The target was a PBP superfamily domain protein from Alteromonadales.

Target sequence: MLLPSPKKTWKVVCVVSTMALMNMSHAIADVAVVVHPTNDSTFDQGTIKKIFLGKTKSYTNGRSAILISANYSDPATEEFNSKVLGKSSSQVKAYWSKILFTGKGTPPQEMDSNAAVISSIASNPDAIGYLDASAVTSDVKVVATF

Starting minibinder sequence: SSEEEFKKLAEKFVKLLDEYFEAKAKGDDEEELEKIRKKLKQYIKEMDKYANELKMPVPKKELAELFELLQ

Here is the predicted structure of the unmutated complex.
Amino acid sequence: MLLPSPKKTWKVVCVVSTMALMNMSHAIADVAVVVHPTNDSTFDQGTIKKIFLGKTKSYTNGRSAILISANYSDPATEEFNSKVLGKSSSQVKAYWSKILFTGKGTPPQEMDSNAAVISSIASNPDAIGYLDASAVTSDVKVVATF
Amino acid sequence: SSEEEFKKLAEKFVKLLDEYFEAKAKGDDEEELEKIRKKLKQYIKEMDKYANELKMPVPKKELAELFELLQ
């Protein structure tokens, strides 16, 4: 009795499944950078990076930026820090601790929830923050997604 | 001066804090991580002393948050 050889088809199925899983993971991790709806400034990644590292204290419109961050443990925080700042969340914590302890600046105000991020941004015309893109509401304006 | 001593401690603390988080992410031995945590907490206590002398409420708040993070 001749049986078909399943080994070639099995290898192909495994490869396809691996590629599908990798693509799914890639689609999950979007973070949105948000400002108050009245903020007319324009942003690129480089400007956002400078703002959130305290290297630039004002928007292009001249107004002082107020920095809002998501919770330290939030996946959106790690995503923003890695994609935009090129740092882990722990490296960002250490970075801002040094800036604070040497008197050169104040860390972003950390919020405990997506709702707190939205509320803080919506109530302050000069605030800039980030959160999970899926949690954005019409109360804020998205200026970048990463 | 107290300000200079605070800055020296802060530089050592931040370097060791980076090392701690990097080692923790790599899954290093818990005994080694605990040794580093103890040293970090010692730095926090010394820095808090100088922050009190210098009347620096903002650094004191950050030190308390870092202490909780290291539990």

Binding was never measured; every structure and effect described here is a computed prediction.

The first mutant carried leucine in place of the binder's Asp18 and valine in place of its Glu62. Asp18, in helix 1, had grazed target Gln91 and Ala94. Glu62, in helix 3, had formed a salt bridge with target Lys93, hydrogen-bonded to Ser97 and packed against Leu100 and Phe101. With both edits introduced, predicted binding was severely impaired. No reliable pose emerged, possibly because the polar bonds of Glu62 were removed with nothing to replace them.

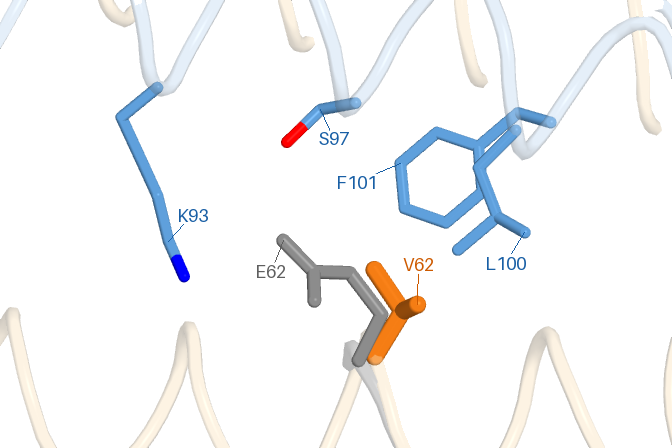
Valine in place of Glu62, overlaid on the earlier pose near target Lys93, Ser97, Leu100 and Phe101, with the old side chain gray, the new one orange and target residues blue. These views use one predicted model apiece and draw its polar contacts as dashes; the text counts only contacts that most of the models share.

The next mutant had threonine in place of Glu32, a helix 2 residue without steady target contact, and serine in place of Pro59, which lay against target Phe101 from helix 3. The pair appeared beneficial to predicted binding and became the running best. Ser59 kept the contact, Thr32 made none, and binder Glu62 added packing against target Ser97, although binder Glu65 neared the like-charged target Glu110. Removing proline may have relaxed helix 3, but neither edit was tested alone.

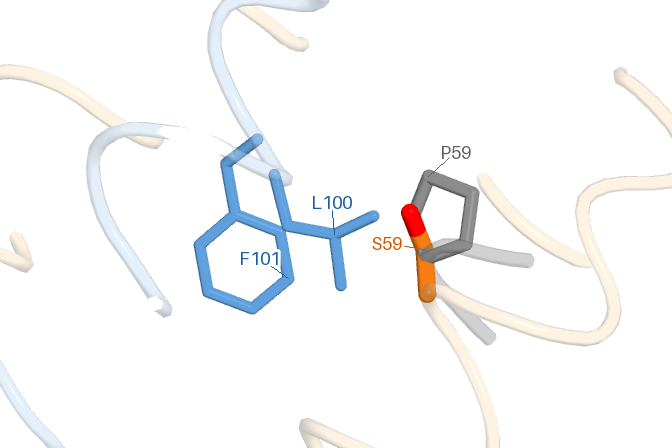
Serine in place of Pro59, with target Leu100 and Phe101.

Isoleucine was then put in place of Val14, which packed against target Lys98 from helix 1. The model flagged a large possible loss of affinity and could not place the binder confidently. The extra methylene may not have fitted among the neighboring side chains of this design.

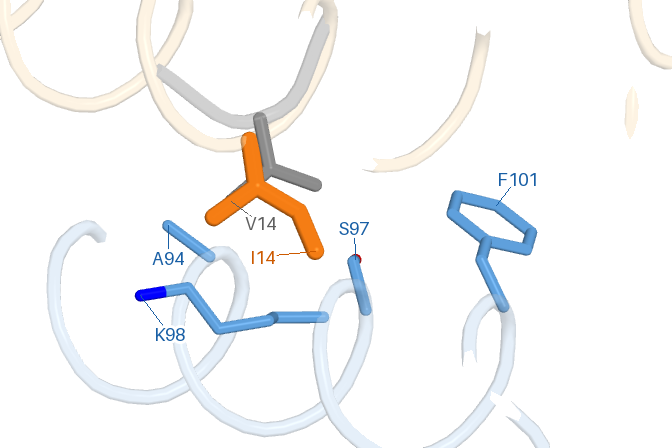
Isoleucine in place of Val14, overlaid on the earlier pose near target Ala94, Ser97, Lys98 and Phe101.

Another mutant combined arginine in place of Glu11, glutamate in place of Leu63 and valine in place of Leu69. Glu11 had no steady contact, while in helix 3 Leu63 touched target Phe101 and Leu69 touched target Tyr72 and Lys93. Binding was expected to be far weaker than the running best's. The pose was uncertain, and a charge in the hydrophobic surroundings of Phe101 was a plausible cause.

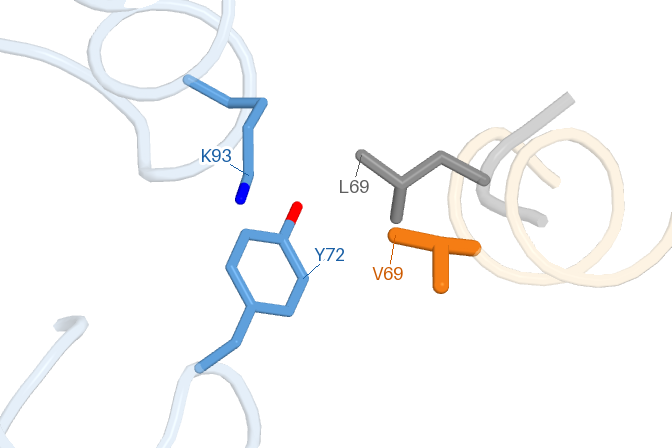
Valine in place of Leu69, overlaid on the earlier pose near target Tyr72 and Lys93.

Helix 3 next received lysine in place of Val58, valine in place of Glu62 and tyrosine in place of Leu66. On the target, Val58 had touched Leu100, Glu62 had engaged Ser97, Leu100 and Phe101, and Leu66 had contacted Lys93 and Phe101. Here the edits raised predicted binding, and all were carried forward. Lys58 stayed against Leu100 and Val62 against Phe101, while Tyr66 packed on Lys93 and Ser97 and hydrogen-bonded to Ser97 and the backbone of Lys93 and Ala94. Tyrosine may have taken over the polar role of Glu62, which would explain why valine was now tolerated.

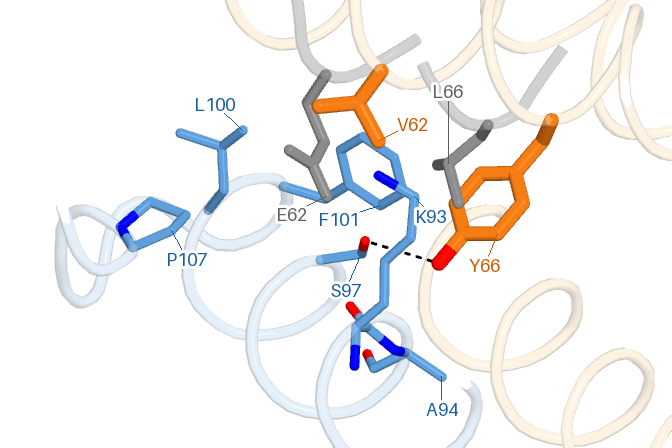
Valine in place of Glu62 and tyrosine in place of Leu66, with target Lys93, Ala94, Ser97, Leu100, Phe101 and Pro107.

Asparagine was tried in place of Phe21, whose ring rested on target Ser90 from helix 1. The main finding was a greatly weakened modelled interaction. No dependable pose remained, suggesting that a small polar side chain could not supply the ring's packing at this end of the interface.

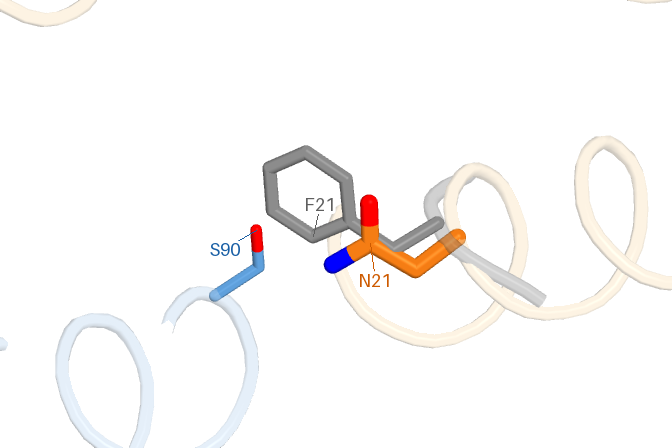
Asparagine in place of Phe21, overlaid on the earlier pose near target Ser90.

The following mutant had tryptophan in place of Phe6, aspartate in place of Phe21 and phenylalanine in place of Tyr66. Phe6 had packed against target Phe101 from helix 1, Phe21 against Ser90, and Tyr66 had bonded to Lys93, Ala94 and Ser97. With these edits, the prediction was a major impairment. Trp6 kept its packing and added a hydrogen bond to the Phe101 backbone, but Asp21 lost contact, and Phe66 packed on Ala94 and Ser97 without hydrogen bonds. Losing the ring at 21 and the hydroxyl at 66 may both have contributed.

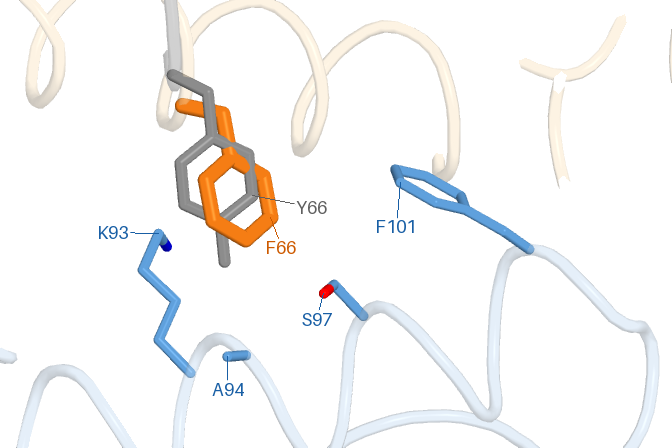
Phenylalanine in place of Tyr66, with target Lys93, Ala94, Ser97 and Phe101.

Glutamate was next put in place of Lys12, a helix 1 residue with no steady target contact. The edit appeared beneficial to computed binding and joined the running best. Glu12 made no contact either, but binder Val62 gained packing against target Leu100, and binder Leu69 against target Lys93. The effect was presumably indirect, perhaps a more favorable charge facing a lysine-bearing target helix.

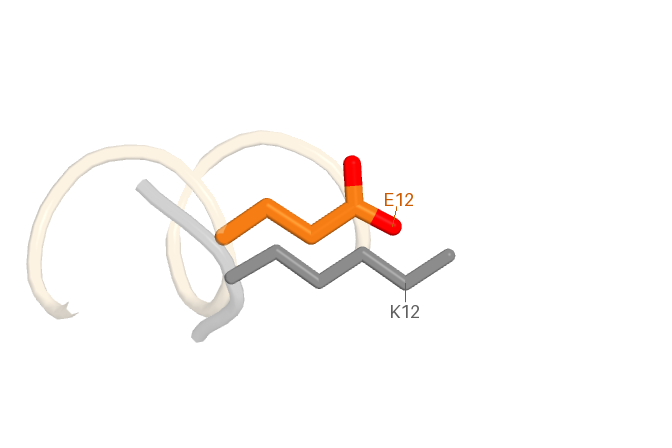
Glutamate in place of Lys12, with no target residue close enough to draw.

A further mutant had valine in place of Ser59, which touched target Phe101, and threonine in place of Tyr66, which bonded to target Lys93, Ala94 and Ser97. It was flagged for a possible loss of affinity in the model. Val59 reached both Leu100 and Phe101, and helix 1 contacts shifted, with binder Asp18 forming a salt bridge to target Lys98. Thr66, however, only brushed Ser97 and Phe101. Its hydroxyl probably sat on too short a side chain to substitute for tyrosine's.

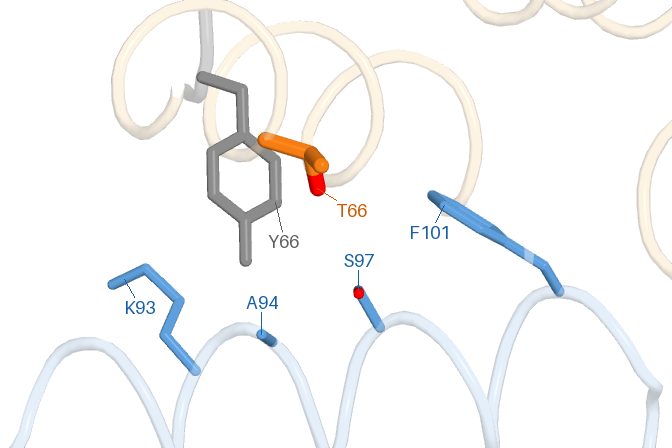
Threonine in place of Tyr66, with target Lys93, Ala94, Ser97 and Phe101.

Lysine was then introduced in place of Phe6, an aromatic partner of target Phe101. Expected binding was far weaker than the running best's. The complex could not be modelled with confidence, consistent with a flexible, charged side chain being a poor cover for the target's ring.

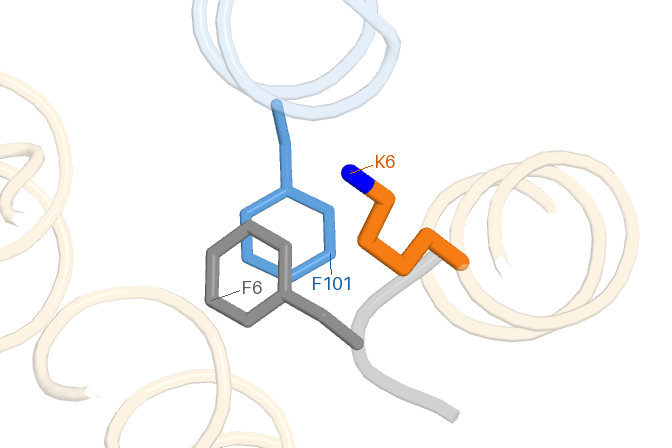
Lysine in place of Phe6, with target Phe101.

Lysine was also tried in place of Glu31, a helix 2 residue lacking steady target contact. Here predicted binding held about steady, and the edit was not kept. Lys31 likewise stayed clear of the target, so charge at this position seemed to matter little.

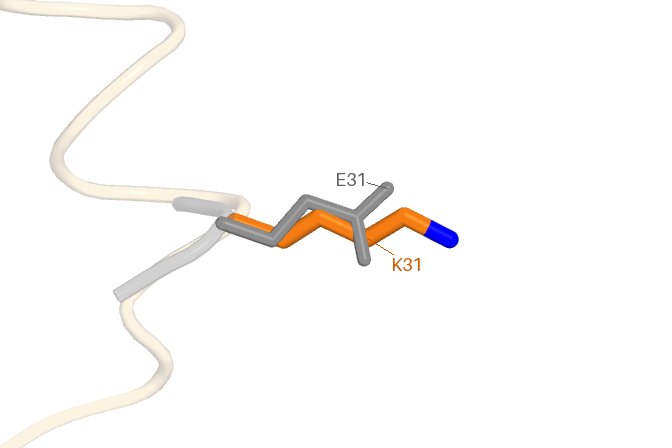
Lysine in place of Glu31, with no target residue close enough to draw.

The next mutant carried arginine in place of Lys7, alanine in place of Ser59 and phenylalanine in place of Tyr66. Lys7 had touched target Thr102 from helix 1, Ser59 had touched Phe101, and Tyr66 had bonded to Lys93, Ala94 and Ser97. The notable result was a sharply weakened predicted interaction. No trustworthy pose was found. Removal of the tyrosine hydroxyl was again a suspect, though the other edits could not be excluded.

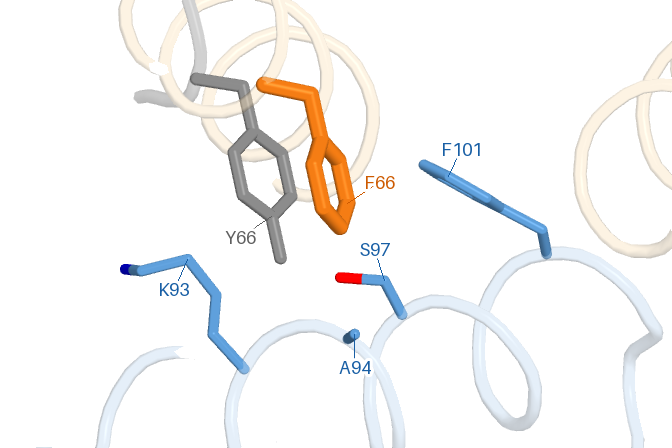
Phenylalanine in place of Tyr66, with target Lys93, Ala94, Ser97 and Phe101.

Helix 3 was then given tryptophan in place of Leu63, glutamine in place of Tyr66 and glutamine in place of Leu69. Leu63 had contacted target Phe101, Tyr66 the stretch from Lys93 to Ser97, and Leu69 Lys93. Once these edits were made, computed binding was badly impaired. The pose was unresolved; tryptophan may have crowded Phe101, while the glutamines offered less nonpolar surface for packing.

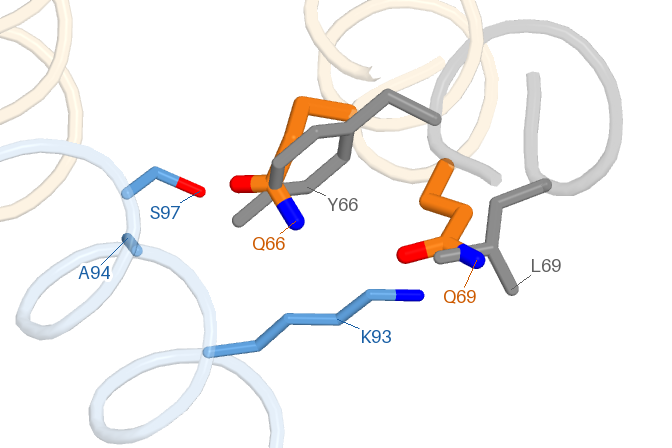
Glutamines in place of Tyr66 and Leu69, with target Lys93, Ala94 and Ser97.

Helix 1 received glycine in place of Ala10, isoleucine in place of Val14 and leucine in place of Asp18. Ala10 had packed against target Phe101, Val14 against Ala94 and Lys98, and Asp18 had grazed Ala94. The combination appeared beneficial to predicted binding and became the running best. Gly10 hardly touched Phe101, but Ile14 now reached it while keeping valine's contacts, and Leu18 packed against Ala94. Binder Glu11 gained contact with target Thr102, whereas Tyr66 lost its bond to the Lys93 backbone. Glycine may have made room for the isoleucine that had fared poorly alone, although the rest of the binder had also changed since then.

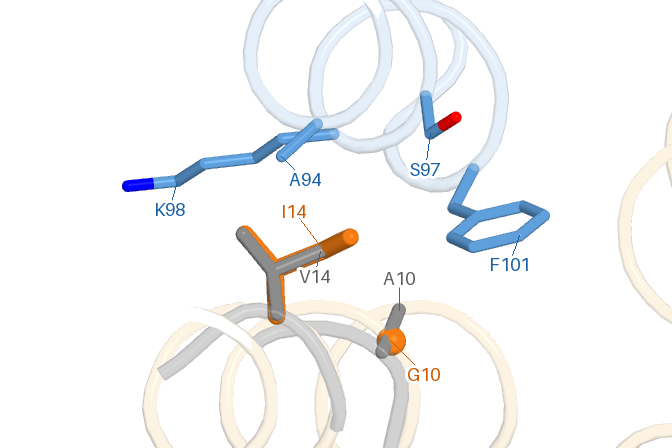
Isoleucine in place of Val14 and glycine in place of Ala10, with target Ala94, Ser97, Lys98 and Phe101.

Another mutant had asparagine in place of Phe6 and leucine in place of Met47 in helix 2, both of which had packed against target Phe101. The prediction flagged a large possible loss of affinity. Asn6 hydrogen-bonded to the Phe101 backbone but no longer packed, and Leu47 lost contact. Binder Met56 now touched the ring, yet apparently neither this nor the new bond replaced the lost hydrophobic enclosure.

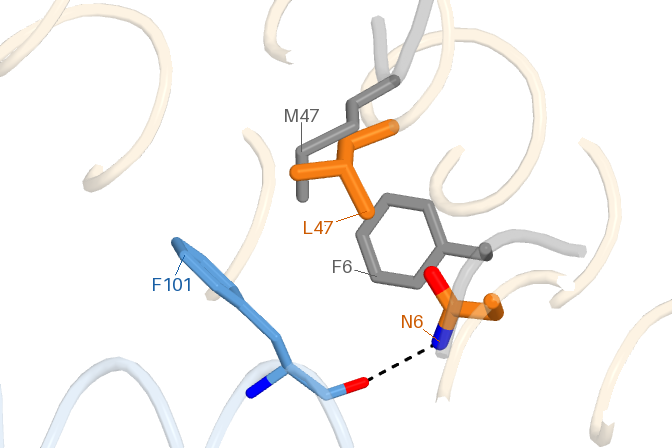
Asparagine in place of Phe6 and leucine in place of Met47, with target Phe101.

Tryptophan alone was then put in place of Met47, beside target Phe101. Binding was expected to fall far below the running best's. No confident placement resulted, probably because the rigid indole did not fit the space that flexible methionine had filled.

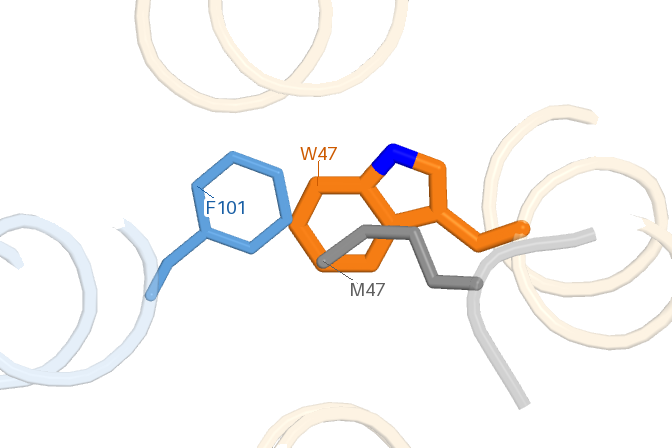
Tryptophan in place of Met47, with target Phe101.

The following mutant combined tryptophan in place of Phe21, lysine in place of Leu63 and arginine in place of Glu65. On the target, Phe21 had touched Ser90, Leu63 had touched Phe101, and Glu65 had formed a salt bridge with Lys93. Here predicted binding dropped steeply. The pose was unreliable, and each edit offered a possible cause: added bulk at Ser90, a charge beside Phe101, or repulsion from Lys93.

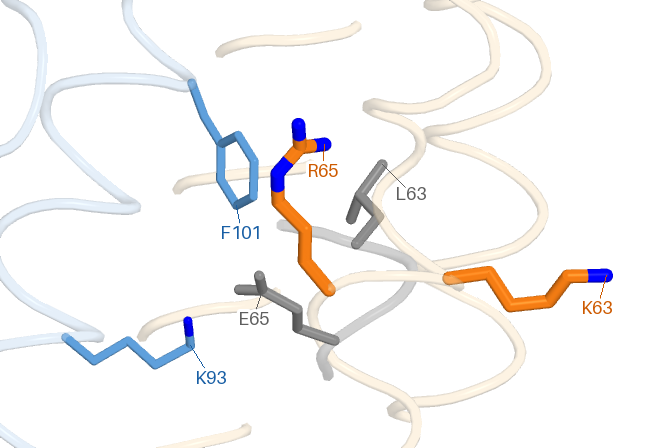
Arginine in place of Glu65 and lysine in place of Leu63, overlaid on the earlier pose near target Lys93 and Phe101.

Phenylalanine was introduced in place of Gly10, which skimmed target Phe101, together with tyrosine in place of Glu11, which touched target Thr102. The key result was a much weaker modelled interaction. No credible pose was obtained, plausibly because a ring at position 10 competed for the space occupied by Phe101.

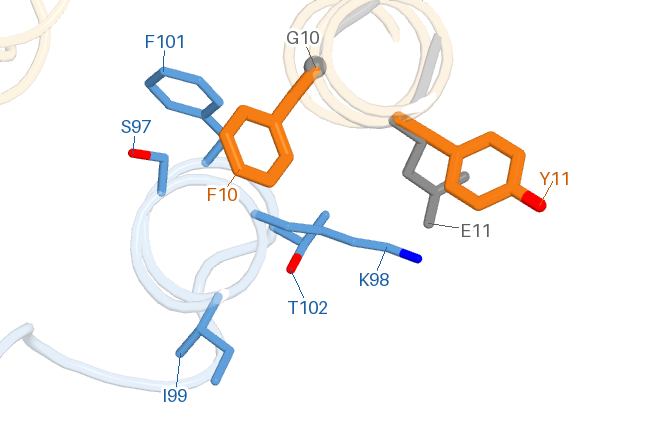
Phenylalanine in place of Gly10 and tyrosine in place of Glu11, overlaid on the earlier pose near target Ser97, Lys98, Ile99, Phe101 and Thr102.

The best design overall carried Gly10, Glu12, Ile14, Leu18, Thr32, Lys58, Ser59, Val62 and Tyr66. It had a confidently modelled interface and was predicted to bind far better than the starting design.

Final sequence: SSEEEFKKLGEEFIKLLLEYFEAKAKGDDEETLEKIRKKLKQYIKEMDKYANELKMPKSKKVLAEYFELLQ

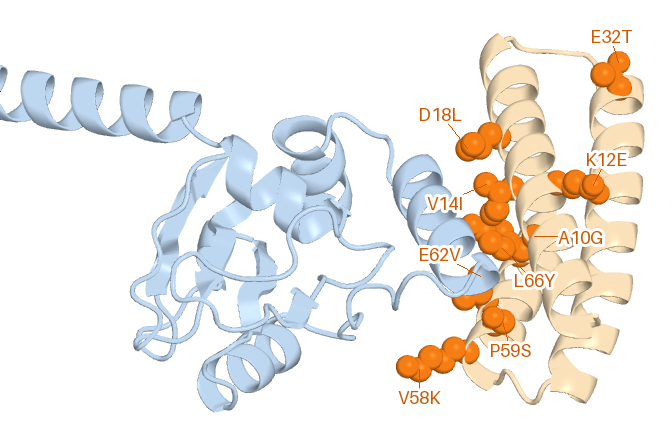
The final complex, with the target pale blue, the binder pale orange and side chains that differ from the start as orange spheres.

The predictions favored a snug, largely hydrophobic pocket for target Phe101, built from binder Phe6, Phe13, Ile14, Met47, Ser59, Val62 and Leu63, with a small residue at position 10. Along the same target helix, they favored phenylalanine at binder position 21 against Ser90, aliphatic side chains at 14 and 18 against Ala94, and tyrosine at 66 to pack and hydrogen-bond at Ser97. Binder Glu65 paired with target Lys93, Lys58 and Val62 covered Leu100, and Lys7 and Glu11 met Thr102. Away from the contact surface, glutamate was preferred to lysine at binder position 12.

Single edits argued against lysine at binder position 6, asparagine at 21 and tryptophan at 47. Combined edits argued, less directly, against charge or added bulk at 63, a ring at 10, a positive charge at 65 and any of the tested replacements for Tyr66. Ile14, Leu18 and Val62 each appeared in both a rejected and an accepted mutant, so their predicted value seemed to depend on the residues around them.